The binder covered a stretch of helix, several strand residues and the adjoining loops of a DUF2829 domain-containing protein from Staphylococcus. This surface mixed hydrophobic side chains with charged groups and exposed backbone.

Target sequence: MNIQDATKLATKHLVTMTRSEWDTSHKTEILPTNDEFLQCIVVGKNGNSITKYWEPSANDLLADDWIVKGQE

Starting binder, a nanobody: QVQLVESGGGLVQPGGSLRLSCAASGFTFSLGVMIWVRQAPGKGPEWIAVILKDGRIFRDDSTKGRFTISRDNAKNTLYLQMTSLKPEDTALYYCARLGSEYSGSSYRGPGTQVTVSS

Modelled complex:
């Protein structure tokens, strides 16, 4: 799905979203929020050192391989 | 309405430990994504630990290994276990429940003060 649809589902169901490409590689996930101070939280495999906030590339914004992680 | 009330703060010496509690009501606690946030004097708020609905936890690198988030769904209570406290950990600590849908900020409590000083 595109980023807009993934973000809608992730915020509605309080779950993370990722790209299919990431899920077969570094397994980074995004917890999107509308909170002014939390913004979009980067959630890594095993909770290890990752930037605190997501800094998307243009390719990430345009991607169509977004999926949600967890149950709806 | 969602209510979050923090407790367990206080004055502690460097190297000490504290366990913060956050009593929650007004929502299905087990379905909430819960977050500990701190605000040091003169600084903006920063998240320090997150617990997802599925139990996975994530911690900010600056507190790596010293702070542990947990929840007790039977008691509707969120915890932050802090160890090896340093003066730079001095801040107002509050819990937040992530808002659902597109609307609004997280719901948050008034906070509990932690002061680490000799």
């Amino acid at each position: 799905m595109n980023i807009q649809d993934a973000t809608k589902l992730a915020t509605k169901h309080l779950v993370t979203m990722t790209r299919s490409e990431w899920d077969t590689s570094h397994k980074t996930e995004i917890l999107p929020t509308n909170d002014e101070f939390l913004q979009c939280i980067v959630v890594g495999k095993n909770g290890n050192s990752i930037t605190k906030y997501w800094e998307p590339s243009a390719n990430d914004l345009l991607a169509d391989d977004w999926i949600v992680k967890g149950q709806e | 309405q969602v209510q979050l009330v923090e407790s367990g703060g206080g004055l502690v010496q460097p190297g000490g430990s504290l366990r913060l509690s956050c009593a929650a009501s007004g929502f299905t606690f087990s379905l909430g994504v819960m977050i500990w946030v701190r605000q040091a004097p003169g600084k903006g708020p920063e998240w320090i630990a997150v617990i997802l609905k599925d139990g996975r936890i994530f911690r900010d690198d600056s507190t790596k290994g010293r702070f542990t988030i947990s929840r007790d769904n039977a008691k509707n209570t969120l915890y932050l276990q802090m160890t090896s406290l340093k003066p730079e950990d001095t801040a107002l600590y509050y819990c937040a429940r992530l808002g659902s849908e597109y609307s609004g900020s997280s719901y948050r409590g008034p906070g509990t003060q932690v002061t680490v000083s000799s």

All structures and outcomes described here were computed, not measured, each effect resting on the rating of a predicted interface. Numbering runs sequentially along each chain rather than following an antibody scheme, and residues are the binder's unless attributed to the target.

At the start, framework Trp47 lay against target Leu38, Ile41, Lys52 and Tyr53, while Glu46 and Asp60 formed salt bridges with that lysine. CDR2 crossed the strands, and CDR3 reached the helix and the loop around target Asn34. Each mutant was made from, and compared with, the best design so far, called the incumbent.

## Mutant 1: R97I+S106V

In CDR3, Arg97 had no persistent target contact, while Ser106 hydrogen-bonded to target Asp35. The pair of mutations was predicted to strengthen binding, and the mutant became the incumbent. Ile97 also stayed out of contact, but Val106 rested against target Thr33, Asp35 and Leu38, and Gly104 gained a backbone hydrogen bond with target Asn34. Nonpolar packing may have outweighed the lost serine bonds, although this comparison could not separate the mutations.

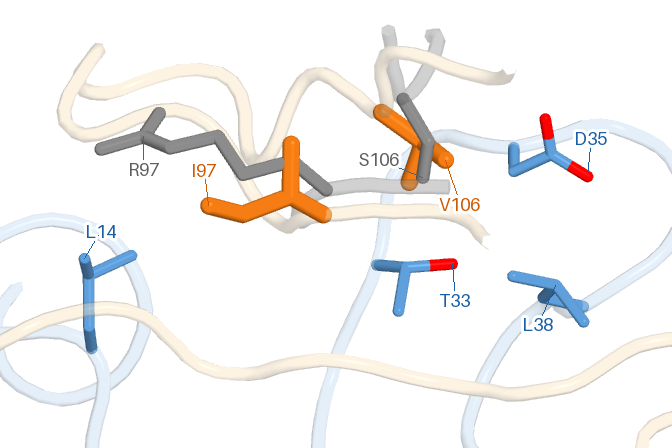
R97I+S106V is shown with target Leu14, Thr33, Asp35 and Leu38, with old side chains gray, new ones orange and target residues blue. The close-ups each come from a single predicted structure, whose polar contacts are dashed; the discussion ignores those that don't recur across predictions.

## Mutant 2: V106S

Val106, which touched target Thr33, Asp35 and Leu38, reverted to serine while Ile97 remained. The modelled interface deteriorated, and valine was kept. Serine recovered a hydrogen bond to target Asp35 but gave up the other neighbours, and Gly104 lost its backbone bond. Valine's broader packing was apparently worth more than a polar bond that must compete with water.

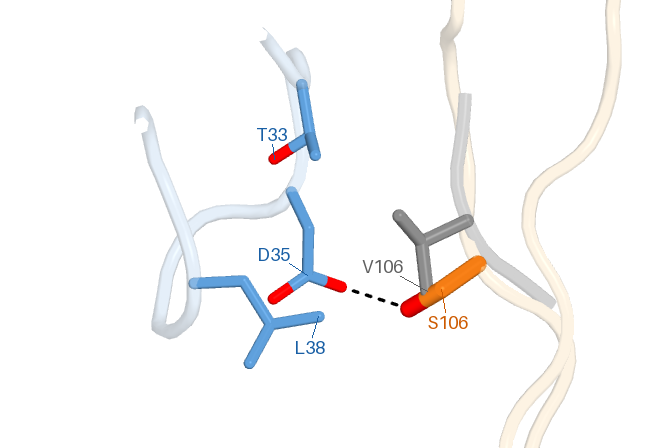
V106S is shown beside target Thr33, Asp35 and Leu38.

## Mutant 3: E101D

Glu101 in CDR3, which only grazed target Thr11, was shortened by a methylene group. The mutant was expected to be a stronger binder and replaced the incumbent. The Asp101 backbone hydrogen-bonded to target Thr11 and Lys12, and Ser100 gained a bond to the backbone of that lysine. Since the charge was unchanged, the shorter side chain probably helped the loop settle against the helix.

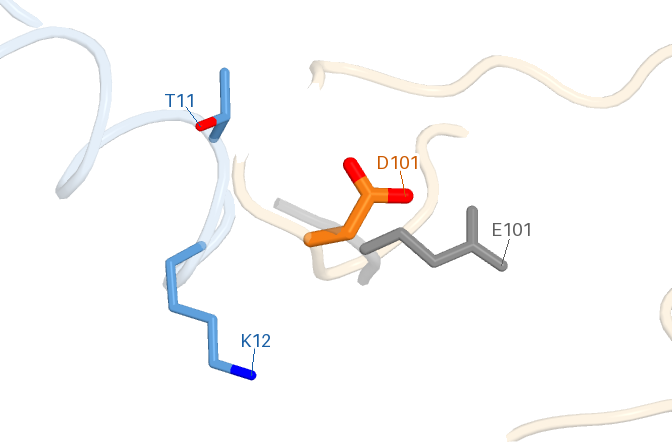
E101D is shown with target Thr11 and Lys12.

## Mutant 4: V33L+S100Q

Val33 in CDR1 touched target Leu14 and Leu31; Ser100 met target Leu14 and bonded to the backbone of target Lys12. Enlarging both was predicted to weaken binding, so neither mutation was retained. Leu33 kept only target Leu31, and Gln100 lost the hydrogen bond and most of its packing. Space around target Leu14 may have been limited, but either mutation could have been responsible.

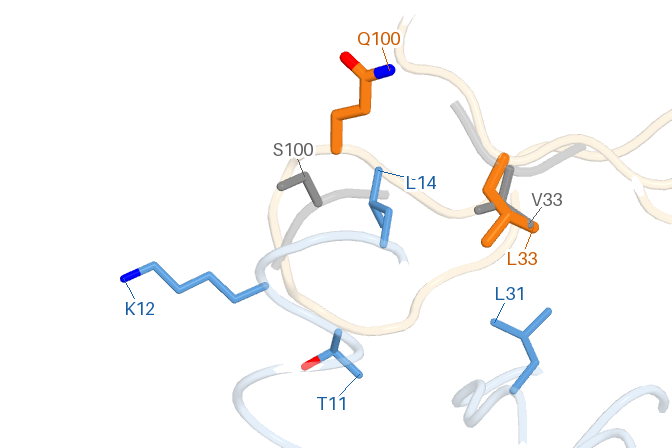
V33L+S100Q is shown near target Thr11, Lys12, Leu14 and Leu31.

## Mutant 5: S103G+V106S

In CDR3, Ser103 lightly brushed target Thr11 and Asn34, and Val106 lay against target Thr33 and Asp35. With both replaced, the modelled interface deteriorated sharply, and the incumbent stood. Gly103 made a backbone hydrogen bond to target Asn34, and Ser106 bonded to target Asp35 but left target Thr33. V106S had already been unfavorable alone; added flexibility from glycine may have compounded the cost.

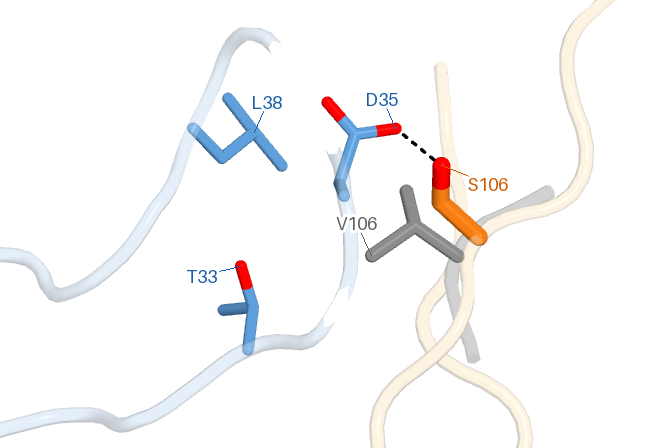
V106S is shown with target Thr33, Asp35 and Leu38.

## Mutant 6: G32R+F58Y

Gly32 in CDR1 scarcely reached target Leu14, while Phe58 in CDR2 covered target Val43 and Gly44. The double mutant was expected to be a weaker binder and was set aside. Both new residues kept much the same contacts, yet Ser100 and Asp101 lost hydrogen bonds to the helix. Local contacts did not explain the result or single out either mutation.

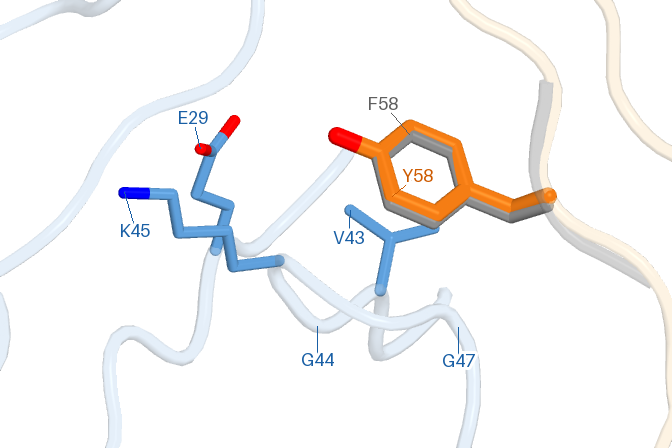
F58Y is shown among target Glu29, Val43, Gly44, Lys45 and Gly47.

## Mutant 7: G104A

Gly104 in CDR3, whose backbone paired with that of target Asn34, received a methyl group. This was predicted to weaken binding, and glycine stayed. Ala104 kept the bond and added packing against target Thr11, Thr33 and Asn34, but Ser100 and Asp101 lost bonds to the helix. Even a small side chain may have disturbed the seating of the loop.

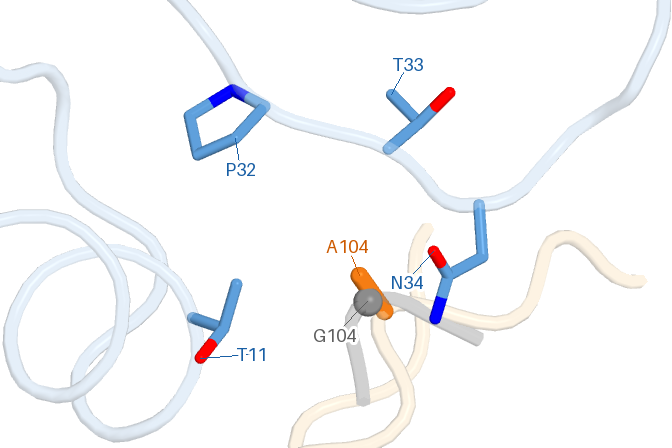
G104A is shown with target Thr11, Pro32, Thr33 and Asn34.

## Mutant 8: G104R

The same glycine, bonded to target Asn34, was next exchanged for arginine. The mutant was expected to be a much weaker binder and was dropped. Arg104 kept the backbone bond and leaned on target Thr11, while the same helix bonds disappeared. Together with alanine, it suggested a need for glycine's small size or backbone freedom.

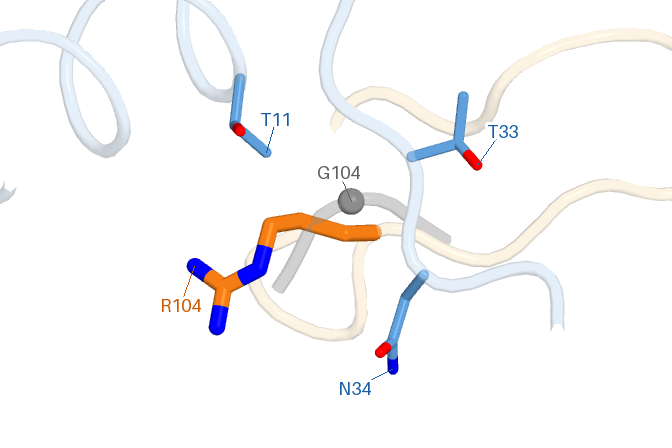
G104R is shown beside target Thr11, Thr33 and Asn34.

## Mutant 9: K53Q

Lys53 in CDR2 donated a hydrogen bond to the backbone of target His13. With glutamine in its place the modelled interface deteriorated, so lysine remained. Gln53 only skimmed target His13, Leu14 and Val15, and CDR3 again lost bonds to the helix. A shorter, neutral side chain was probably less able to engage the backbone carbonyl.

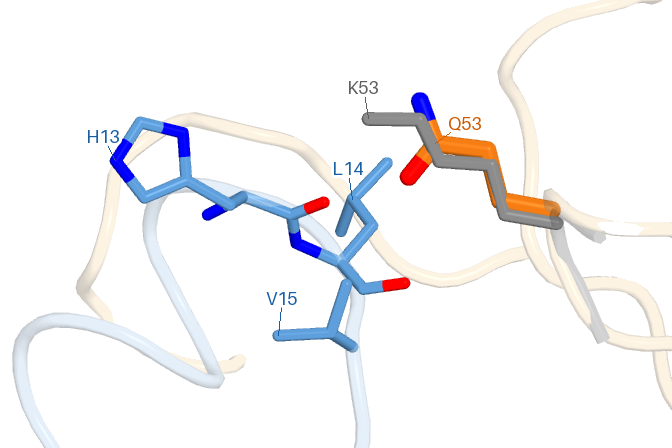
K53Q is shown with target His13, Leu14 and Val15.

## Mutant 10: V106I

Val106, resting on target Thr33 and Asp35, was extended by one carbon. The mutation was predicted to weaken binding and was not kept. Ile106 additionally reached target Leu38, but Ser100 lost its contacts and Asp101 lost a bond to target Thr11. The extra bulk may have improved local packing at the expense of the rest of CDR3.

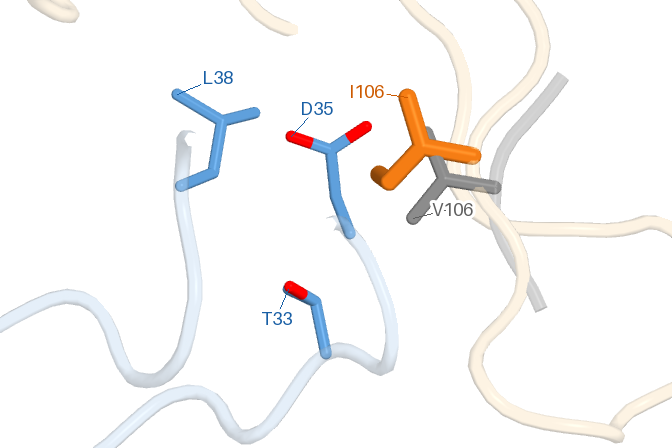
V106I is shown against target Thr33, Asp35 and Leu38.

## Mutant 11: F58V

The ring of Phe58, lying over target Val43 and Gly44, gave way to valine. The modelled interface improved, making this mutant the incumbent. Val58 still touched target Val43, while neighbouring Arg59 gained a backbone hydrogen bond with target Gly47. Val50 now met target Ile41, and Trp47 reached target Ser49. Removing the ring probably let this face of the binder approach more closely.

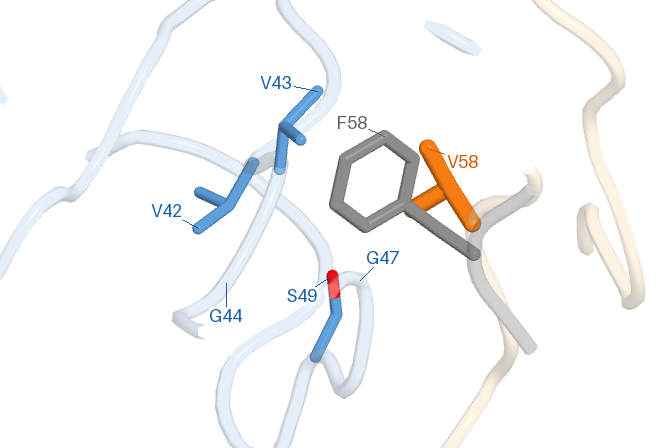
F58V is shown with target Val42, Val43, Gly44, Gly47 and Ser49.

## Mutant 12: R59L+L98V

Arg59 in CDR2 made backbone bonds with target Gly47 and Ser49, and Leu98 in CDR3 spanned target Leu14, Leu31 and Thr33. Replacing both was predicted to weaken binding greatly, and the incumbent stood. Leu59 hardly reached target Gly47, and Val98 retained only target Leu14. Backbone pairing and hydrophobic coverage were lost together, so their shares of the cost remained unknown.

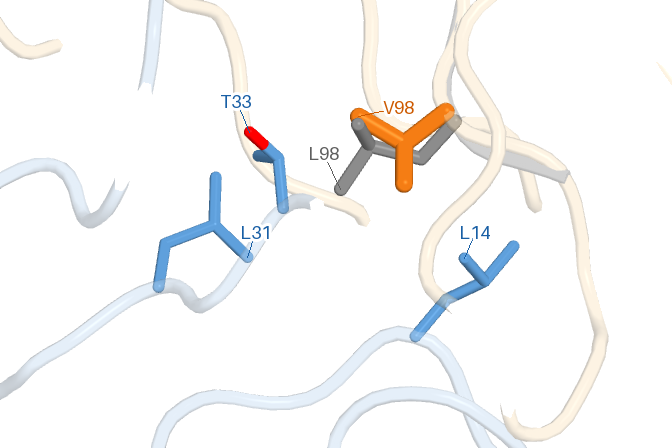
L98V is shown near target Leu14, Leu31 and Thr33.

## Mutant 13: V58L

Val58, in contact with target Val43, was lengthened to leucine. Predicted binding was about the same, and valine was retained. Leu58 touched target Gly47 as well, but Trp47 lost target Ser49 and Val50 lost target Ile41. Gains and losses appeared to balance, leaving room for either aliphatic residue.

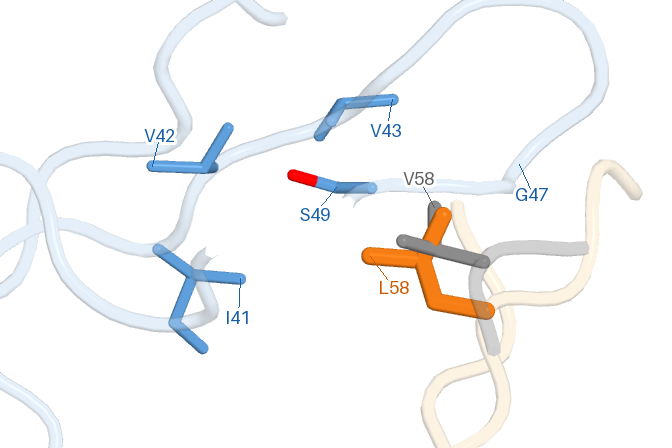
V58L is shown among target Ile41, Val42, Val43, Gly47 and Ser49.

## Mutant 14: Y102E

Tyr102 in CDR3 lay against target Lys8 and Lys12, with its backbone bonded to target Thr11. Glutamate left the modelled interface essentially unchanged, and tyrosine stayed. Glu102 made the same contacts, without a salt bridge to either lysine. The aromatic ring therefore seemed dispensable, and a negative charge brought no evident benefit.

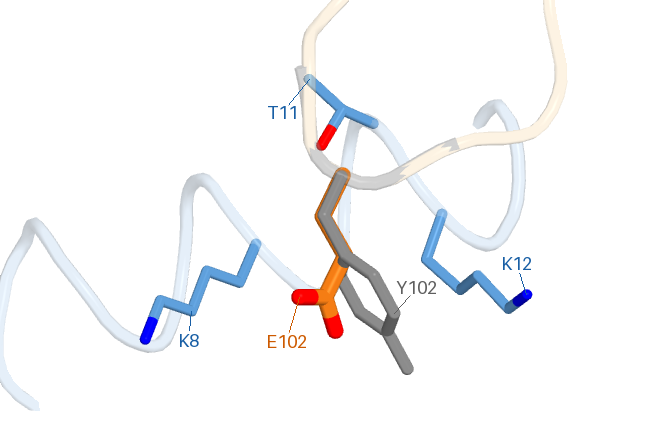
Y102E is shown with target Lys8, Thr11 and Lys12.

## Mutant 15: V58Y

Tyrosine replaced Val58, which sat against target Val43. The mutant was expected to be a weaker binder and was set aside. Tyr58 covered target Val43 and Gly44 as phenylalanine had, and the contacts that Trp47, Val50 and Arg59 had gained with valine vanished. This supported the inference that a ring here held neighbouring residues away from the target.

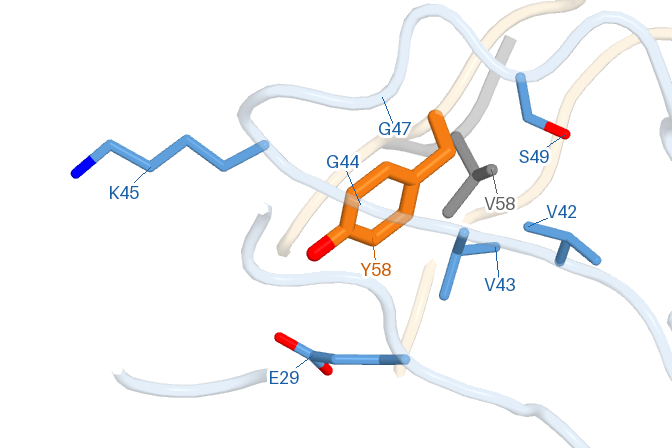
V58Y is shown with target residues including Glu29, Val43, Gly44, Gly47 and Ser49.

## Mutant 16: K53R

Lys53, bonded to the backbone of target His13, was exchanged for arginine. No appreciable change in binding was predicted, so the incumbent remained. Arg53 preserved the bond that glutamine had lost, suggesting that either long, positively charged donor could serve.

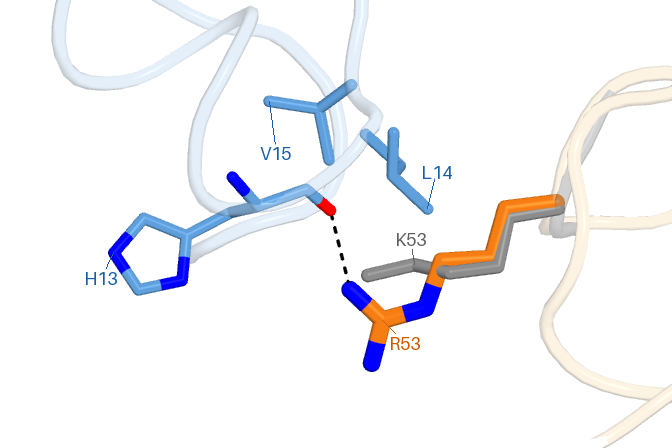
K53R is shown beside target His13, Leu14 and Val15.

## Mutant 17: I35R

Ile35 in CDR1, only loosely in touch with target Leu38 and Ile41, became arginine. The modelled interface deteriorated severely, and isoleucine was kept. Arg35 formed a salt bridge with target Asp35, but the binder shifted on the target. Glu46 lost its salt bridge to target Lys52, and Trp47 traded target Ile41 and Ser49 for other neighbours. A long, charged residue beside this hydrophobic patch probably could not fit the original arrangement.

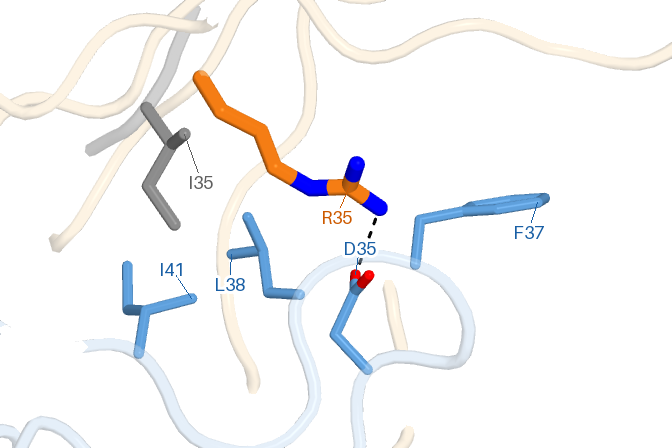
I35R is shown with target Asp35, Phe37, Leu38 and Ile41.

## The resulting design

The best design overall was mutant 11, carrying F58V+R97I+E101D+S106V relative to the start. It was expected to be a far stronger binder than the starting nanobody, and its interface was predicted with confidence.

Final sequence: QVQLVESGGGLVQPGGSLRLSCAASGFTFSLGVMIWVRQAPGKGPEWIAVILKDGRIVRDDSTKGRFTISRDNAKNTLYLQMTSLKPEDTALYYCAILGSDYSGSVYRGPGTQVTVSS

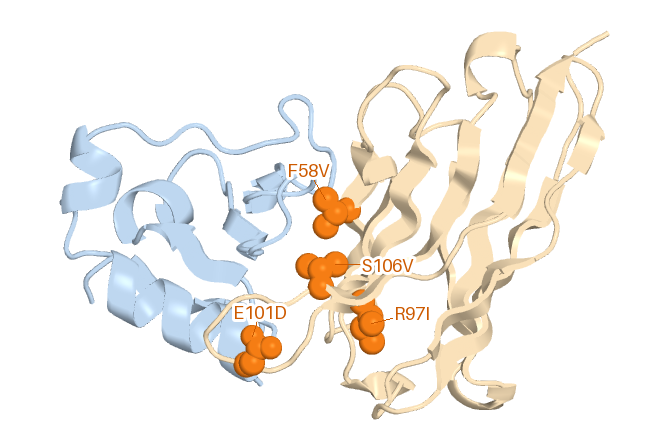
The whole final complex is shown with the target pale blue, the binder pale orange and side chains that differ from the start as orange spheres.

The predictions favored a binder that combined hydrophobic packing with close backbone pairing. Trp47 covered the target surface around Leu38, Ile41 and Tyr53, and Leu98 spanned target Leu14, Leu31 and Thr33. Salt bridges joined Glu46 and Asp60 to target Lys52, Arg56 to target Glu29, and Arg108 to target Asp35. None of these binder residues was varied alone, so their importance was inferred mainly from contacts.

In CDR2, the predictions favored lysine or arginine at position 53 and valine or leucine at 58, beside the backbone bonds of Arg59. In CDR3, they favored aspartate at 101, glycine at 104 and valine at 106, while position 102 accepted tyrosine or glutamate. They disfavored an aromatic ring at 58, arginine at 35, added bulk at 104, and either serine or isoleucine at 106. An extra local contact generally did not pay when it came with the loss of backbone hydrogen bonds to the target's helix or loops.